Nanobody design against a Comamonas thioredoxin family protein

The target is a thioredoxin family protein from Comamonas, and the sequence used here may be just one domain of it.

Target sequence: MSMGTRPGTTLWQPITDCADLQTRLPSAPTALVLWGGTHCGVCQAIAPRLAAMAAEHFPQLPLLYVDCQATPAACAQYGVFTLPVLRLYVNGHSALEYARAFGVAQVQQEVAAVLARLAALED

Starting nanobody, 117 residues: QVQLVESGGGLVQAGGSLRLSCAASGITLSDYGNAWYRQDPGKQRALVARILSDGNIYYDDSVKGRFTISRDNAKNTVHLQMNSLKPEDTAVYYCNAFLVDELRAYWGQGTQVTVSS

A model of the two together, with the target as the first chain:
Amino acid sequence: MSMGTRPGTTLWQPITDCADLQTRLPSAPTALVLWGGTHCGVCQAIAPRLAAMAAEHFPQLPLLYVDCQATPAACAQYGVFTLPVLRLYVNGHSALEYARAFGVAQVQQEVAAVLARLAALED
Amino acid sequence: QVQLVESGGGLVQAGGSLRLSCAASGITLSDYGNAWYRQDPGKQRALVARILSDGNIYYDDSVKGRFTISRDNAKNTVHLQMNSLKPEDTAVYYCNAFLVDELRAYWGQGTQVTVSS
Repeated sequence: MSMGTRPGTTLWQPITDCADLQTRLPSAPTALVLWGGTHCGVCQAIAPRLAAMAAEHFPQLPLLYVDCQATPAACAQYGVFTLPVLRLYVNGHSALEYARAFGVAQVQQEVAAVLARLAALED
Repeated sequence: QVQLVESGGGLVQAGGSLRLSCAASGITLSDYGNAWYRQDPGKQRALVARILSDGNIYYDDSVKGRFTISRDNAKNTVHLQMNSLKPEDTAVYYCNAFLVDELRAYWGQGTQVTVSS
């Protein structure tokens, strides 16, 4: 029996070029961005839980991940100097921001509220 | 109250140019993200170009290199310079202002752009 030593595809899409982030955010109606790093234990613990929550509740929401050690320009350009940072972007602007310590349930509730408000604007 | 008024649309031959303007009253455009959208009959509005409040700019791939968005803060206007126009650019163009902190959006009434072959 093979347990699949190769990890499955993460739901987080890695950003490896700051220019790609600068293009993606203004062009997407919404996007959730997590800034983290290889040596960020809080990031490692919360990232899979955030992804599972988003897959269940917000399947259309793009999930973008920035490793600040690998792609430091994407952190500096966005003013991210402590980890983790999680932001919900709407039309390229930060609508929600969480830093250092935050809960998945809080994020779920607040993201849901913003998306509901945006849906009402379409009418 | 808040009003966005587009102007500068019209009929032009392929290869020609138009300059769309959007004049705002009741808000300061530089506090907002500003955008131009287009709408084809029976379709939802599609983003053409956006300029963020910090000055960062995005263009849809179909217009990149041909269209230029700009903002004149002194006149409280946003513009779309449309060069090398193609029949496929024919649509109603809308000016949009979006304030993320309040999740508030304003739209103009639209201006028709028609590009004849």

The site on the target combines a helical stretch (Q22, T23, P26, S27), a pair of strands and their connecting loop (V90 to A95), and the C-terminal helix (V114, R117, L118, L121). Numbering runs sequentially along each chain and follows no antibody scheme. All structures and effects here come from computation, not from experiment.

At the start, the nanobody's CDR2 faces the target's helical stretch and loop through R50, L52 and Y58. Its CDR3 reaches across the strands to the C-terminal helix through F98, V100, E102 and L103. Each candidate mutates the baseline, meaning the best nanobody so far, and is compared with it.

Grafting G33N onto the baseline is predicted to loosen its grip on the target greatly. G33, in CDR1, only grazes target H93, and with asparagine there the complex cannot be modelled reliably. Glycine has no side chain and allows unusual backbone angles, so the position may need either the space or that freedom.

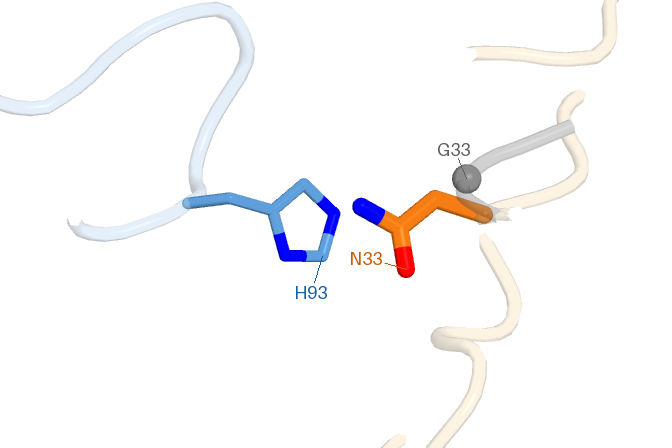
G33N beside target H93, with the old side chain in gray, the new one in orange and target residues in blue, as in all the close-ups. Dashes in these pictures mark polar contacts in a single prediction; the text counts only contacts that most of the models share.

Binding-wise, the R50I+L103Y variant is predicted to be severely impaired. Binder R50 hydrogen-bonds to the target's P26 backbone and to N91, while binder L103 rests against target V114 and R117. Isoleucine cannot form those side-chain bonds, and tyrosine brings a bulky ring to the helix. No dependable binding mode emerges, and either mutation could be responsible.

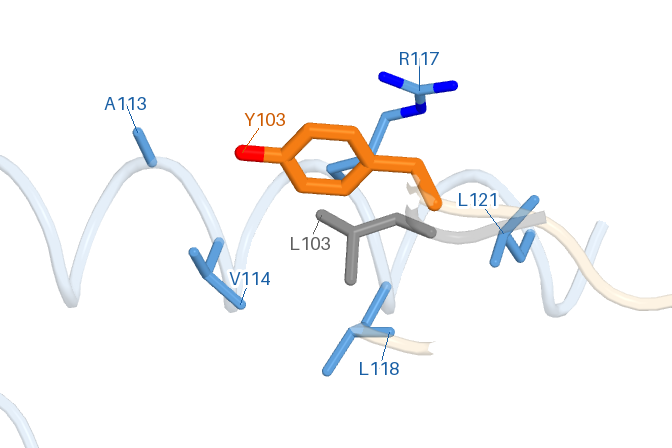
L103Y, overlaid on the earlier pose, with target A113, V114, R117, L118 and L121.

R50G comes out as probably far looser than the baseline. Removing this side chain is enough to leave the nanobody's placement uncertain. Arginine is long and ends in several hydrogen-bond donors, which likely lets it tie the target's P26 backbone and N91 together as an anchor for CDR2.

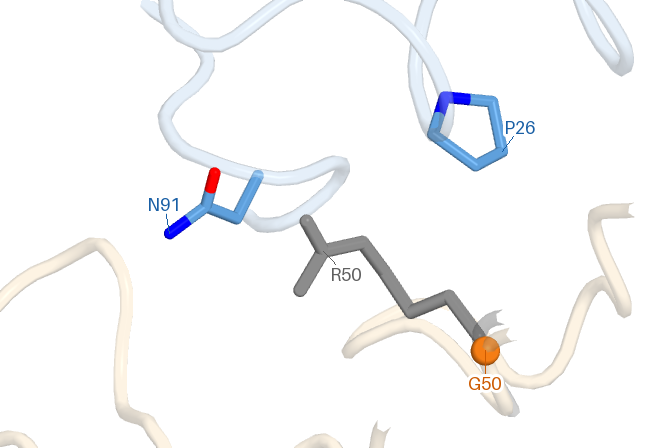
R50G, overlaid on the earlier pose, with target P26 and N91.

Adding L52Y+N56F to the baseline weakens its predicted hold considerably. Binder L52 lies against target G92 and H93, whereas N56 has no lasting contact. With aromatic rings at both CDR2 positions, the model finds no convincing arrangement. Leucine sits close to the target's loop, so crowding is plausible, though the pair is not separated.

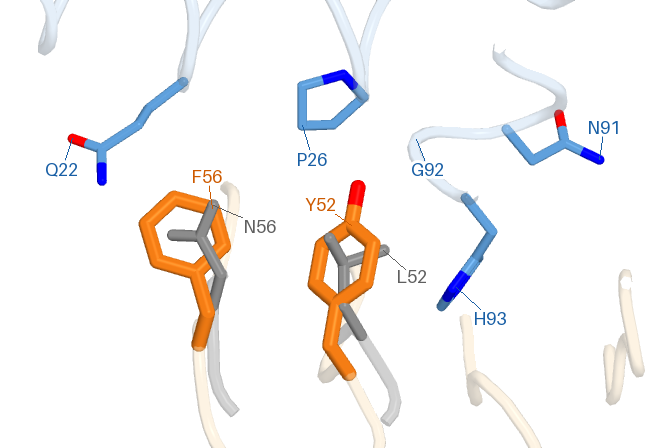
L52Y+N56F with target Q22, P26, N91, G92 and H93.

For S53N+L103Q, computed binding is much poorer. S53 in CDR2 only brushes target H93, and asparagine lengthens it. Glutamine puts a polar amide where binder L103 meets target V114 and R117. The complex is no longer well defined; a loss of nonpolar contact could contribute, but so could the change at 53.

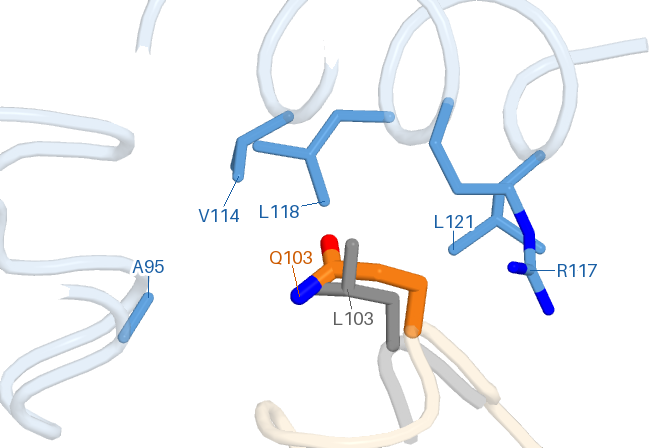
L103Q, overlaid on the earlier pose, with target A95, V114, R117, L118 and L121.

R50S+Y58W is likely to be much looser than the baseline. Serine is too short to span the distance that binder R50 covers, and tryptophan enlarges the CDR2 ring lying over target T23, P26 and S27. The modelled placement is unreliable. Since losing the arginine is already costly alone, this says little about tryptophan.

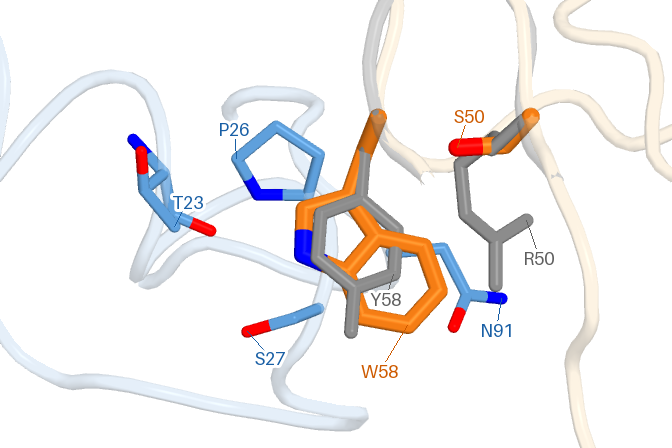
R50S+Y58W, overlaid on the earlier pose, with target T23, P26, S27 and N91.

Putting S53Y into the baseline is predicted to loosen its grip. A small side chain at the edge of target H93 becomes a large ring, and the nanobody no longer settles into a trustworthy position. Extra bulk here apparently does not translate into useful contact.

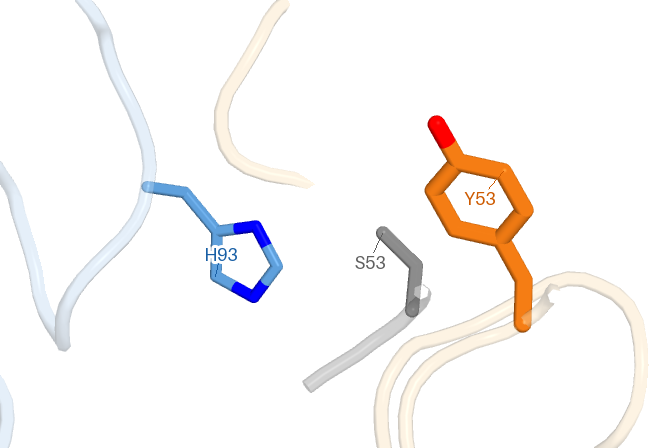
S53Y beside target H93.

In predicted binding, the S53T+N56I variant is improved. Where S53 only skimmed target H93, T53 forms a backbone hydrogen bond to it. I56 lightly touches target P26, which N56 did not steadily reach. Threonine's branched side chain may steady the loop, and isoleucine suits a nonpolar proline ring, but their shares of the gain are unknown. Both mutations enter the baseline.

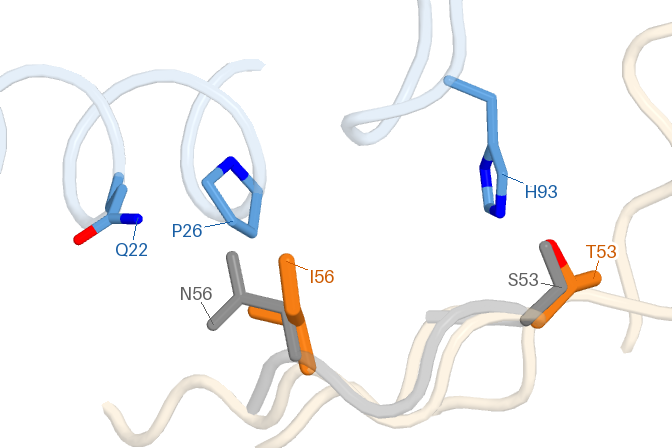
S53T+N56I with target Q22, P26 and H93.

With R50K+Y58H, the candidate is probably far looser than this new baseline, and its position on the target is unresolved. Lysine keeps the positive charge but lacks the broad, flat group with which arginine can bridge target P26 and N91. Histidine offers a smaller, more polar ring to target T23, P26 and S27. Keeping a charge and a ring is not sufficient for this pair.

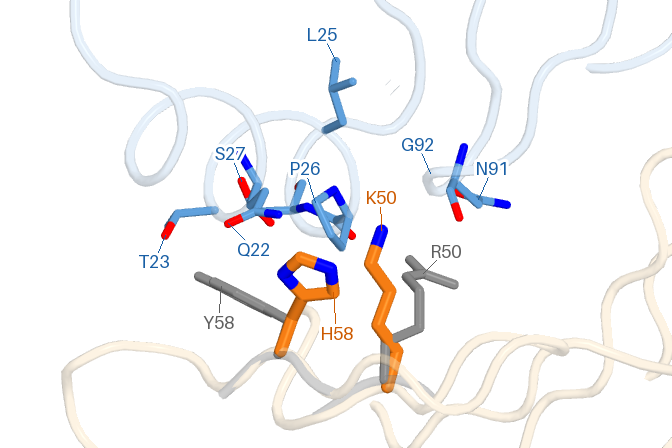
R50K+Y58H, overlaid on the earlier pose, with target Q22, T23, L25, P26, S27, N91 and G92.

Introducing G33P+L52G sharply reduces the modelled grip. Proline constrains the CDR1 backbone near target H93. Glycine removes the side chain of binder L52, which in this baseline touches target P26 as well as G92 and H93. No reliable complex results, and both a distorted loop and an emptied contact are possible causes.

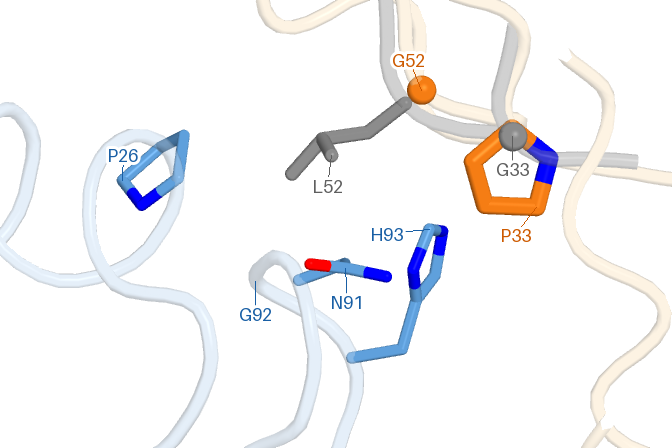
G33P+L52G, overlaid on the earlier pose, with target P26, N91, G92 and H93.

The D54N+D101E variant is expected to bind better. Neither position holds a persistent contact with the target before or after, so the contacts do not explain the gain. D54N removes a negative charge from CDR2, and D101E lengthens an acidic side chain in CDR3; any benefit is presumably indirect. Both are carried forward.

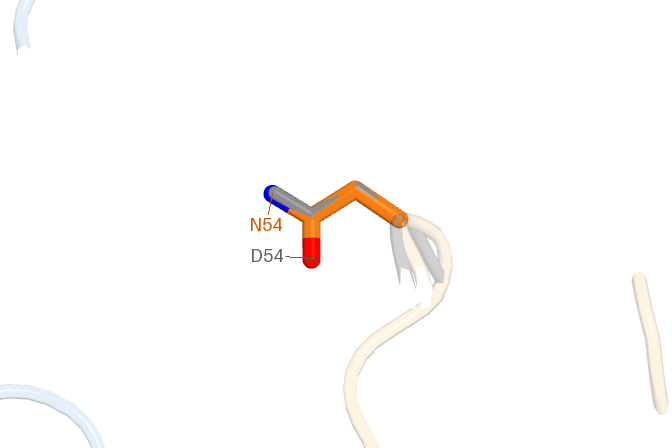
D54N, with no target residue near enough to be drawn.

R50Q+L103D is probably much looser than the baseline, with no credible docking. Glutamine can donate hydrogen bonds, but it is shorter than binder R50 and neutral. Aspartate might seem a partner for target R117, yet it places a charge where L103 now lies against target V114, R117 and L118, a largely nonpolar surface. The two effects cannot be told apart.

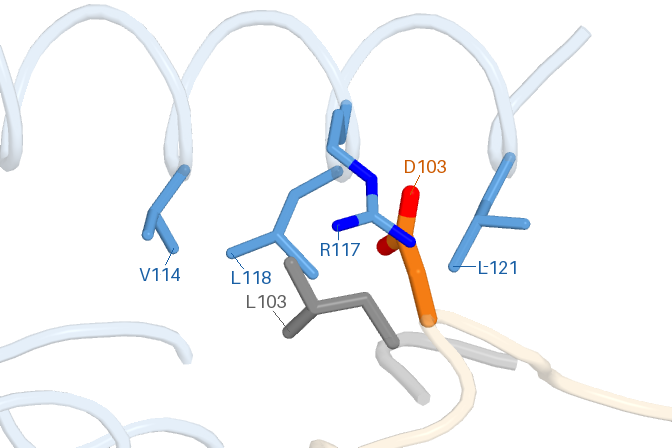
L103D, overlaid on the earlier pose, with target V114, R117, L118 and L121.

Grafting Y32H+T53P onto the baseline is predicted to cost much of its grip. In CDR1, H32 grazes target H93, where Y32 had no regular contact. P53 leans on H93 but lacks the backbone hydrogen bond of T53. Binder F98 also gains contact with H93 while losing target N91, and binder R50 loses its hydrogen bond to N91. The interface seems to trade specific bonds for mere proximity to the histidine, though neither mutation is isolated.

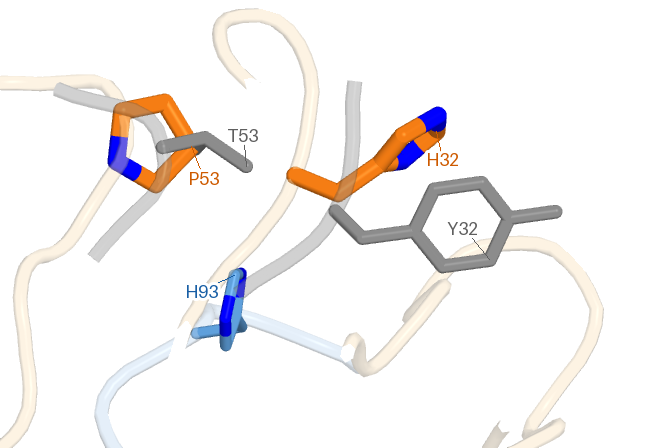
Y32H+T53P beside target H93.

Binding-wise, L52M+L103P is heavily impaired in the model, which cannot place the nanobody with any certainty. Methionine is a more flexible substitute for leucine against target P26, G92 and H93. Proline shortens the side chain facing target V114, R117 and L118 and restricts the CDR3 backbone. Proline looks the more disruptive, but methionine is not tested alone.

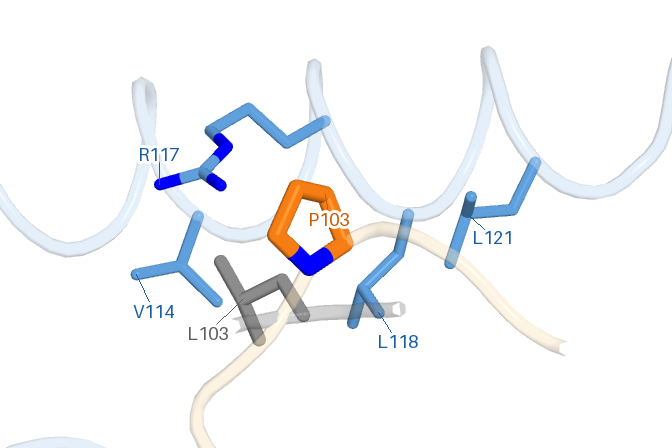
L103P, overlaid on the earlier pose, with target V114, R117, L118 and L121.

Y58L is likely far looser than the baseline. Leucine still meets target P26 and S27 but no longer reaches T23. This single mutation suggests that nonpolar character is not enough at 58: the length and flat face of tyrosine probably matter for covering this stretch of helix.

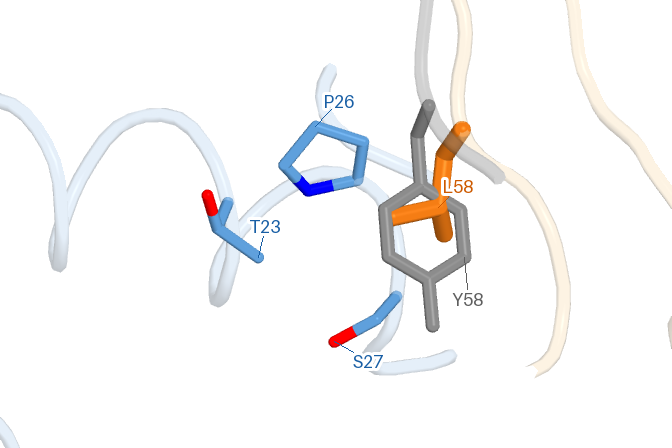
Y58L with target T23, P26 and S27.

Adding N34V to the baseline tightens its predicted grip. This CDR1 position has no sustained contact with the target as either asparagine or valine, so the interface contacts offer no explanation. Valine favors strand conformations and may firm up the nanobody beneath its binding loops. The mutation is kept.

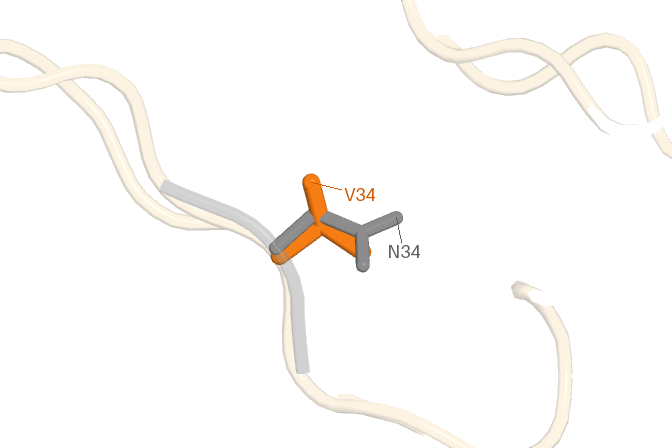
N34V, with no target residue close enough to show.

For the T53Y variant, predicted binding is strongly impaired. In this baseline, T53 both rests against target H93 and makes its backbone hydrogen bond to it. Tyrosine keeps the contact but loses the bond. Together with S53Y, this suggests that a large ring at 53 interferes with the close approach the backbone needs.

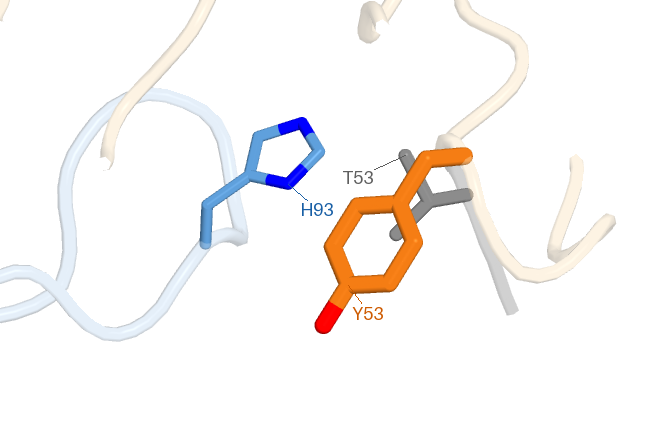
T53Y beside target H93.

R50L+F98R is probably much looser than the baseline, and the nanobody is modelled in a different pose. Binder R50 had bonded to target P26 and N91, and binder F98 had lain against target V90 and L118. Now L50 contacts target A76 and F81, and R98 also contacts F81. Losing a polar anchor while putting a charge on a nonpolar patch plausibly makes the original site unfavorable, and the new contacts do not compensate.

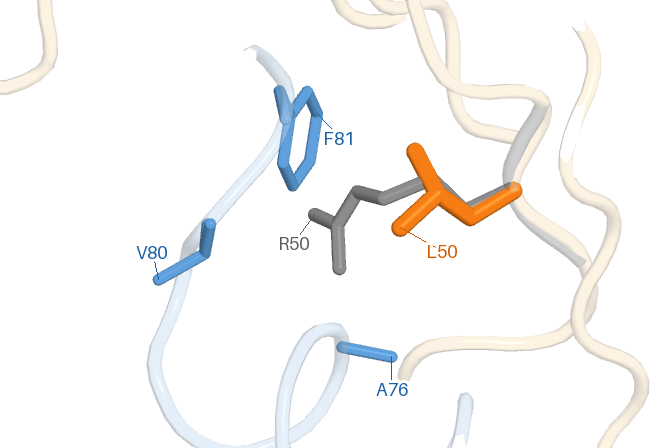
R50L with target A76, V80 and F81, the old binder overlaid on the new pose.

The best design overall is the baseline carrying N34V+S53T+D54N+N56I+D101E. It is predicted to bind far better than the starting nanobody, and its interface is modelled with confidence.

Final sequence: QVQLVESGGGLVQAGGSLRLSCAASGITLSDYGVAWYRQDPGKQRALVARILTNGIIYYDDSVKGRFTISRDNAKNTVHLQMNSLKPEDTAVYYCNAFLVEELRAYWGQGTQVTVSS

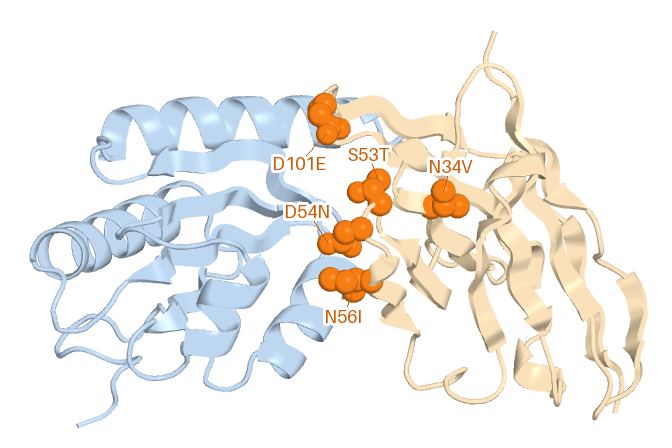
The whole final complex, with the target in pale blue, the binder in pale orange and the side chains that differ from the start as orange spheres.

For this target, the predictions favor a CDR2 that keeps arginine at 50, bonded to the target's P26 backbone and N91, and tyrosine at 58, covering target T23, P26 and S27. These have the clearest support, since a single mutation at either is very costly. Between them, the favored binder has leucine at 52 against target P26, G92 and H93, and a compact threonine at 53 with its backbone bond to H93.

In CDR3, the favored arrangement is nonpolar: F98 on target V90 and L118, V100 on target H93 and A95, and L103 on target V114 and R117, with the backbone of binder E102 bonded to R117. The evidence here is thinner, as 98 and 103 are mutated only in pairs and 100 and 102 not at all. Binder positions 52 and 56 are also changed only in pairs.

The predictions argue against replacing binder R50, Y58 or G33, against tyrosine at 53 and, less directly, against proline at 53 or a charge at 98 or 103. The computed gains come from leaving the main contacts intact and making modest changes around them: valine at 34, threonine at 53 with isoleucine at 56, and asparagine at 54 with glutamate at 101.